The surface this nanobody covers on its target, a phosphoribosylpyrophosphate synthetase from Bacteroidota, is made of helical segments, strands and the loops between them. Every structure and outcome here is computed, not measured, with each effect judged by comparing predicted interfaces.

Target sequence: MKNYDTLSEAINDLVQQGYTANFNLKGDCIEDLDTDIPLHPEDFEIDEIHRFEGMTDPDDQSILYAISSVTHQVKGLLVNAYGMYADAYSAELAAKLKMHK

Starting nanobody: QWQLVESGGGLVQAGGSLRLSCTASGFTVSKTFMGWYRQTAGNEREWVAFIFPNGFTVYADSVKGRFTISRDNAKNTVYLQMNSLKPEDTAVYYCATPQAGGRAGSSWGQGTPVTVSS

Modelled complex:
């Protein structure tokens, strides 16, 4: 697993590795924004997790997930803010994404 | 089919402000990672700011506190408000999505040049 110094470095490198889909969170799944296909926790794997802090406030973290699905033959990225809304998601989804708190 | 058009660049004195615009056609800016990058001659493009589909924004350390990325989903447009400009901000500015997913491909626009005079 590679450590990246910046979010931009991570995104650029992961896109070159084929993580080209855009994912967004829904309550019990992630959604491929280009196809509207939902991926539930059993449909995807977290290949990498990268956390990036703001310079002065640890609550300014960004979390970048590199995600793959063999079932749907897709690789992509999901970004989320640190500490945001674990209670807004199903317990299974929150656990899979390793959401804090 | 789809394209990005940057505008708003120009010549400005140090300490001044500019607002850059990036209008997309053929895709929806709120569904992709959108970013501003800049490039000086002989160098790779440097990341400046991202706005994510969920509205979260992040900035390079060199511009944090001076630049603000935003978007207007109704106009399918992303903005970069640049304040307290320095000569080091002189570059050609590009908007882009780094994700190629067949939809954005090699989606660099022509760029908009910004020159900050001392």

Residues are numbered sequentially along each chain, not by an antibody scheme. Each round mutates the parent sequence, the best binder so far.

## Round 1

Leucine in place of Phe52 and tryptophan in place of Val58, both in CDR2: keep or toss? Their original contacts are unknown, because the starting nanobody cannot be placed reliably on the target.

Toss; predicted binding worsens. The variant's placement is also uncertain, so no contact explains why.

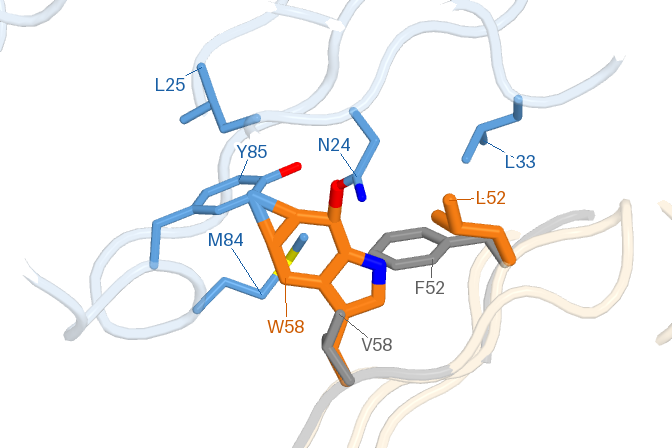
Leu52 and Trp58 are tentatively placed near target Leu25 and Met84, with old side chains overlaid in gray, new ones orange and target residues blue. These views use one predicted model apiece and draw its polar contacts as dashes; the text counts only contacts that most of the models share.

## Round 2

With arginine in place of Phe52 and lysine in place of CDR3's Gly101, does the nanobody bind more tightly or more loosely?

More loosely, the prediction says. It gains two positive charges but no settled position.

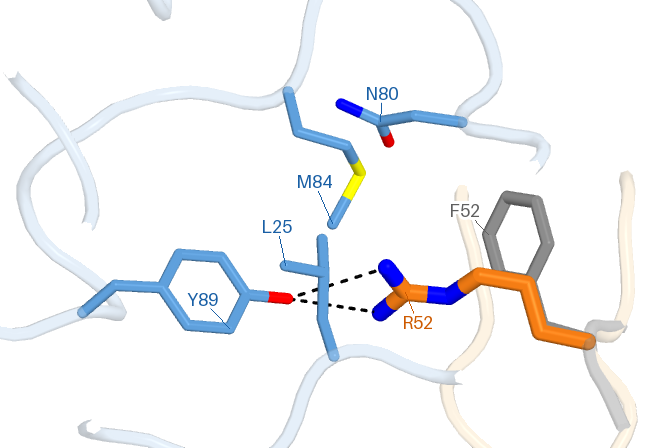
Arg52 overlays Phe52 near target Leu25, Asn80 and Met84.

## Round 3

Do aspartate in place of Asn54 and histidine in place of Phe56, both in CDR2, disrupt association?

Yes, modelled association suffers. The loop becomes more polar, but its contacts remain unknown.

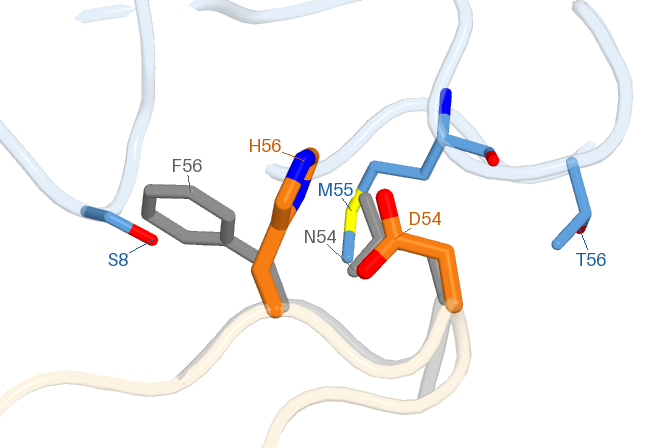
Asp54 and His56 overlay the old residues near target Ser8 and Met55.

## Round 4

Do lysine in place of Phe56 and proline in place of CDR3's Gln99 reduce binding?

Yes, they are predicted to. An aromatic ring goes and the backbone stiffens, though no dependable structure shows which matters.

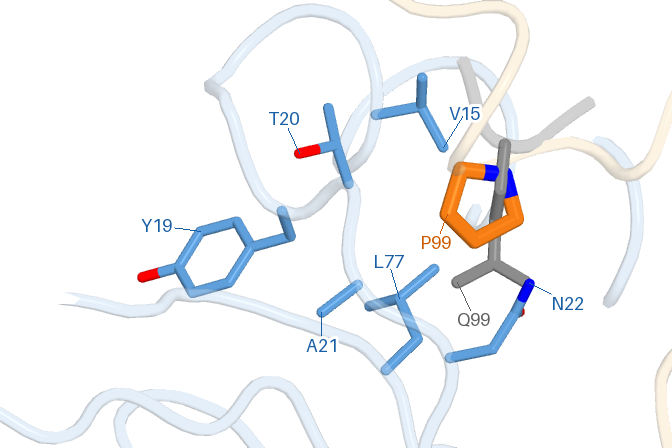
Proline replaces Gln99 near target Thr20 and Ala21.

## Round 5

What do glutamate in place of CDR1's Lys31 and isoleucine in place of Phe52 do to affinity?

They reduce computed affinity. With the complex still uncertain, neither the reversed charge nor the lost ring can be blamed.

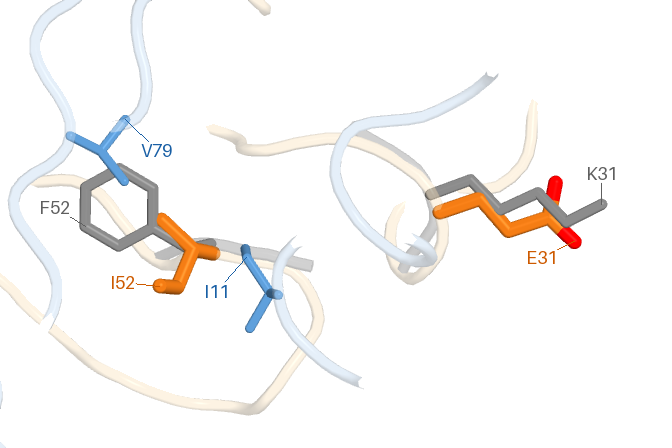
Glu31 and Ile52 overlay the old residues, with target Ile11 and Val79.

## Round 6

Glycine in place of Gln99 and serine in place of Arg103, both in CDR3: keep or toss?

Toss; binding is expected to worsen. Trimming these long side chains yields no interpretable interface.

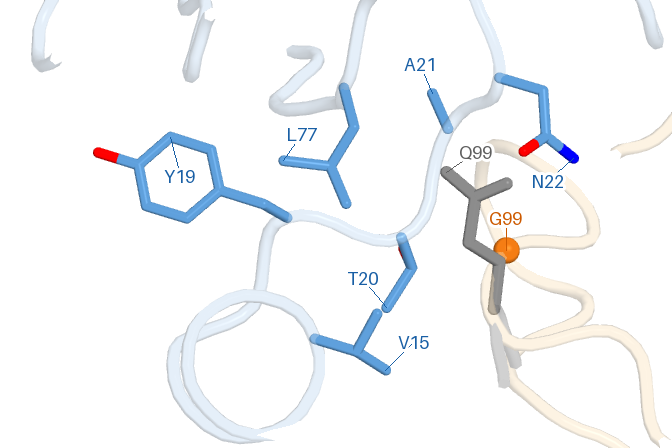
Glycine replaces Gln99 near target Val15 and Thr20.

## Round 7

Is binding tighter or looser with tryptophan in place of CDR1's Phe33 and tyrosine in place of Gln99?

Looser, as modelled. The bulkier variant has no reliable placement either, and the starting nanobody remains the parent sequence.

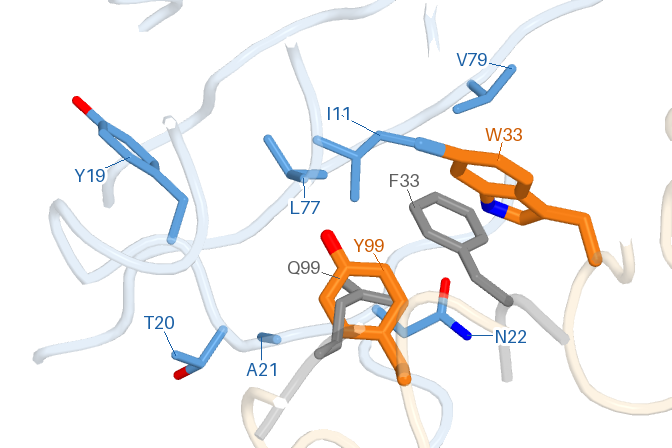
Trp33 and Tyr99 replace phenylalanine and glutamine near target Ile11 and Asn22.

## Round 8

Do arginine in place of Lys31 and leucine in place of Phe33 disrupt association?

No, predicted association improves greatly, and both mutations enter the parent sequence. The binder now has a credible position. Arg31 forms a salt bridge with target Asp36, lies against target Leu33 and hydrogen-bonds to its backbone. The binder's own Leu33 meets target Ile11, and its backbone hydrogen-bonds to target Asn22. Arginine's broad charged tip may hold two partners better than lysine's, and leucine may fit where a ring crowds, but their contributions cannot be separated.

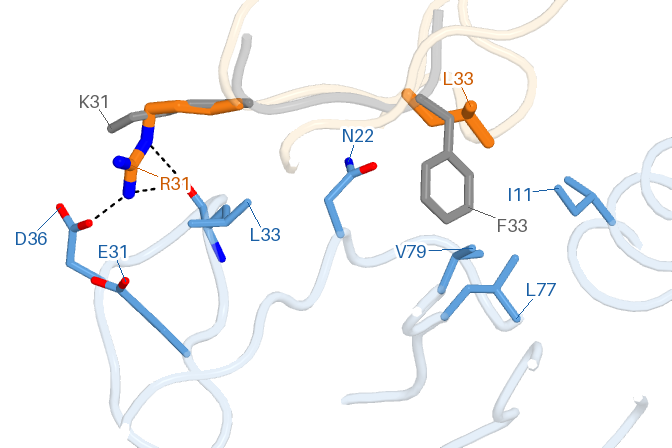
Arg31 and Leu33 replace lysine and phenylalanine near target Ile11, Asn22, Leu33 and Asp36.

## Round 9

Phe52 rests against target Leu7, Ile11 and Val79, and binder Val58 against target Leu7. Do tryptophan in place of Phe52 and methionine in place of Val58 reduce binding?

No, predicted binding holds, and the parent sequence stays. Trp52 trades target Leu7 for Leu64, Met58 still reaches target Leu7, and binder Gln99 picks up target Leu77. This hydrophobic patch seems to tolerate larger nonpolar groups without rewarding them.

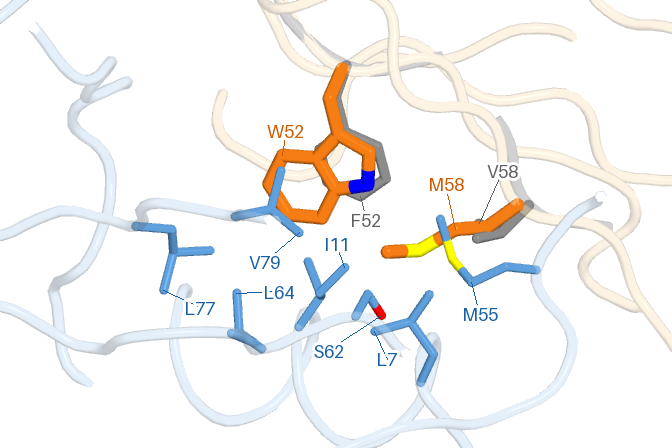
Trp52 and Met58 replace phenylalanine and valine near target Leu7, Ile11, Leu64 and Val79.

## Round 10

Binder Leu33 contacts target Ile11 and Asn22, while binder Phe56 covers target Ser62, Val79 and Ala81. What do phenylalanine in place of Leu33 and glutamate in place of Phe56 do to affinity?

They sharply reduce predicted affinity, and the placement becomes unreliable. The restored ring may crowd the interface, or glutamate may pay for shedding water against a largely nonpolar surface.

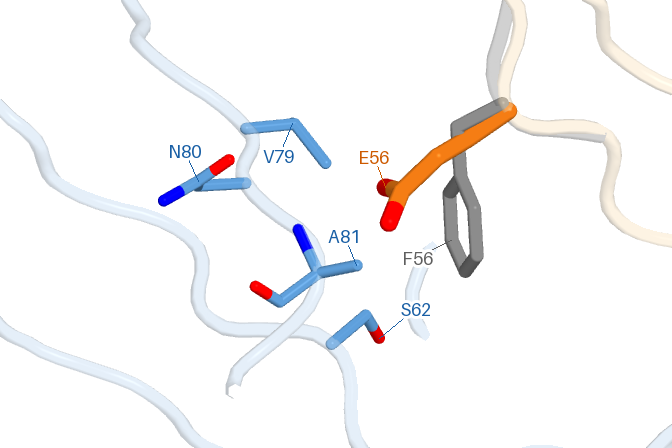
Glu56 is superimposed on Phe56 near target Ser62, Val79 and Ala81.

## Round 11

Asn54 hydrogen-bonds to the backbone of target Val79. Gln99 does so to target Ala21 and touches target Val15 and Thr20. Serine in place of Asn54 and methionine in place of Gln99: keep or toss?

Keep; computed binding improves, making this the parent sequence. Ser54 only grazes target Asn24, while Met99 lies along target Thr20, Asn22 and Leu77. Both hydrogen bonds go, so methionine's flexible nonpolar chain, serine's smaller size or both presumably more than compensate.

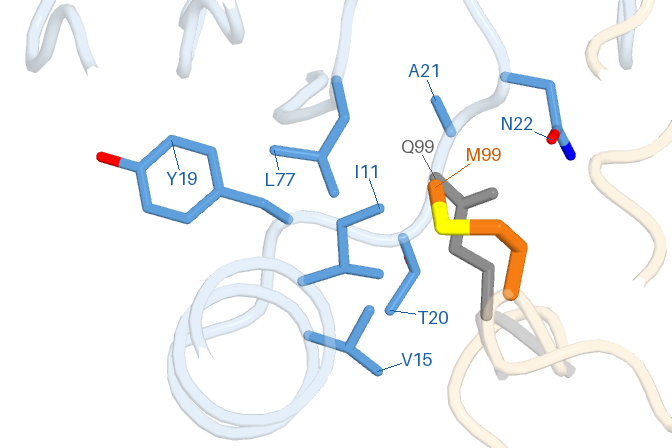
Methionine replaces Gln99 near target Thr20, Asn22 and Leu77.

## Round 12

CDR2's Phe50 leans on the target helix at Leu7, Ser8 and Ile11, and binder Met99 on target Thr20, Asn22 and Leu77. Is binding tighter or looser with valine in place of Phe50 and aspartate in place of Met99?

Far looser in the prediction, with no trustworthy placement. Valine may be too short to cover the helix, and aspartate's charge probably sits poorly beside target Leu77.

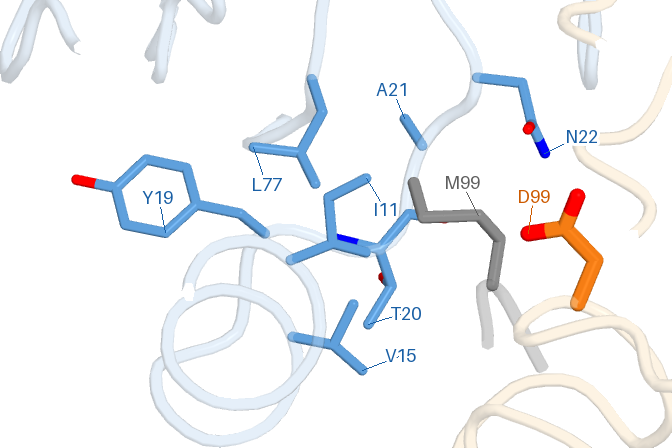
Asp99 is superimposed on Met99 near target Thr20, Asn22 and Leu77.

## Round 13

Binder Leu33 and Phe52 share target Ile11, and Phe52 also reaches target Leu7 and Val79. Do arginine in place of Leu33 and leucine in place of Phe52 disrupt association?

Yes, modelled association is severely disrupted, leaving the contacts unknown. Pushing a charge into this hydrophobic cluster is a plausible cause, though the smaller residue at 52 may contribute.

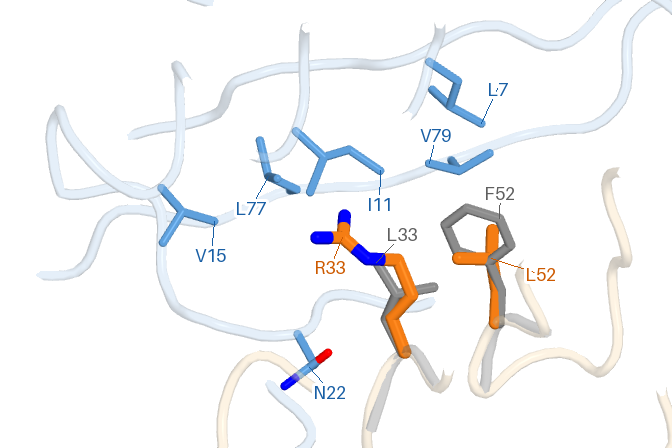
Arg33 and Leu52 overlay the parent's residues near target Leu7, Ile11 and Val79.

## Round 14

Arg31 holds target Leu33 and Asp36, while its CDR1 neighbor Thr32 just brushes target Asn22. Do lysine in place of Arg31 and tyrosine in place of Thr32 reduce binding?

Yes, predicted binding falls steeply. Lys31 makes neither arginine's salt bridge nor its hydrogen bond. Tyr32 meets target Asn22 and hydrogen-bonds to target Asp34, and CDR3 gains contacts. However, binder Leu33 loses its bond to target Asn22, Phe52 leaves target Ile11, and Phe56 leaves target Val79. These losses apparently outweigh the gains, whichever mutation drives them.

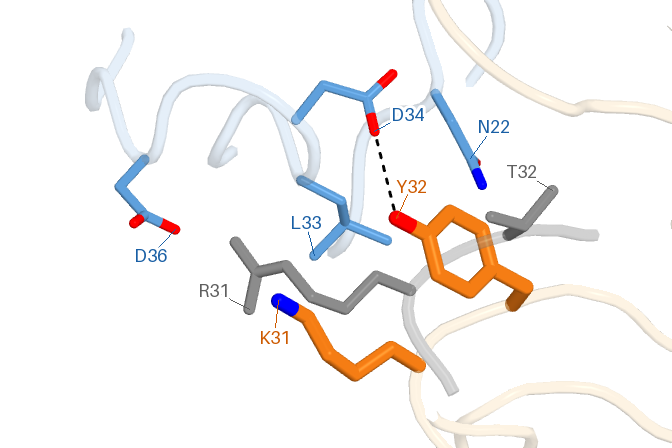
Lys31 and Tyr32 replace arginine and threonine near target Asn22, Leu33, Asp34 and Asp36.

## Round 15

Met99 touches target Thr20, Asn22 and Leu77, while binder Ala100 has no consistent partner. What do glutamine in place of Met99 and proline in place of Ala100 do to affinity?

They raise computed affinity, and both are carried forward. Gln99 keeps contact with target Asn22 and Leu77, hydrogen-bonds to target Ala21's backbone, and bonds through its own backbone to target Asn22. Pro100 rests on target Thr20, with which binder Gly101 gains a backbone-to-backbone hydrogen bond, although binder Pro98 eases off target Ile11. Proline may brace CDR3 in a shape suited to these bonds, but it is not tested alone.

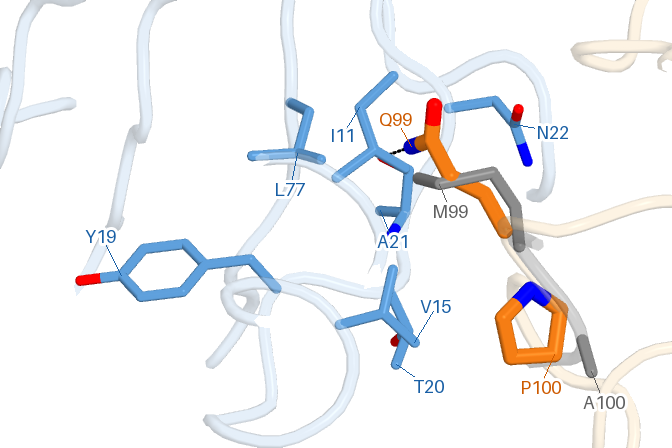
Gln99 and Pro100 replace methionine and alanine near target Thr20, Ala21 and Asn22.

## Round 16

Arg31 still engages target Leu33 and Asp36, and CDR3's Pro98 skims target Ile11 and Val15. Threonine in place of Arg31 and arginine in place of Pro98: keep or toss?

Toss; expected binding is far worse, and the placement is uncertain. Threonine cannot form the salt bridge, and Arg98 may loosen the loop while bringing charge to a nonpolar helix face.

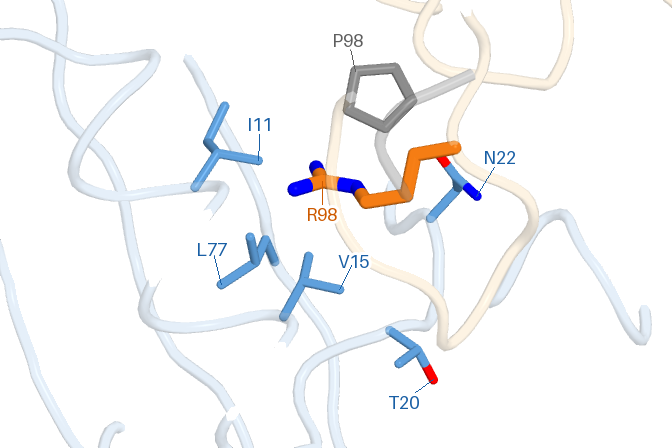
Arg98 is superimposed on Pro98 near target Ile11 and Val15.

## What the target wants

The best design comes from round 15 and differs from the start by Arg31, Leu33, Ser54 and Pro100. It is predicted to bind far better, with moderate confidence in its interface.

Final sequence: QWQLVESGGGLVQAGGSLRLSCTASGFTVSRTLMGWYRQTAGNEREWVAFIFPSGFTVYADSVKGRFTISRDNAKNTVYLQMNSLKPEDTAVYYCATPQPGGRAGSSWGQGTPVTVSS

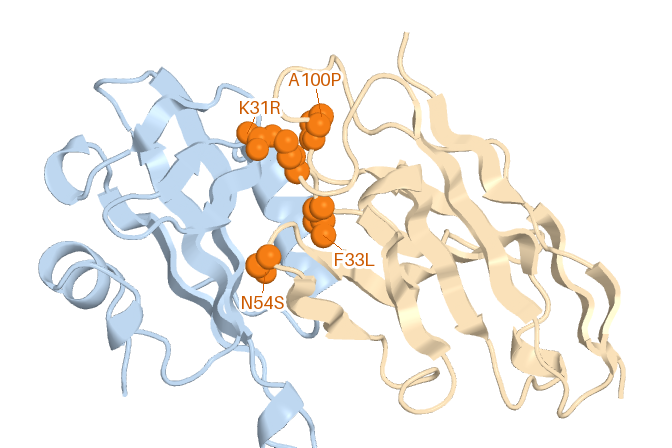
The final complex shows the target in pale blue, the binder in pale orange and the changed side chains as orange spheres.

The predictions favor a hydrophobic center over target Leu7, Ile11 and Val79, supplied by binder Leu33, aromatic rings at 50, 52 and 56, and a nonpolar residue at 58. At one edge they favor arginine at 31, reaching target Asp36 and the backbone of target Leu33. Along target Thr20 to Asn22, they favor binder Gln99, Pro100 and Gly101, which combine close packing with backbone hydrogen bonds; methionine also serves at 99 beside Ala100. A small serine suffices at 54. The framework adds Trp47 against target Ser8 and a salt bridge from Lys64 to target Asp60, neither tested by mutation.

The predictions disfavor charges at binder positions 33, 52, 56, 98 and 99, aromatic rings at 33, smaller side chains at 50 and 52, and giving up Arg31. Because every mutation comes paired with another, each of these preferences is an inference.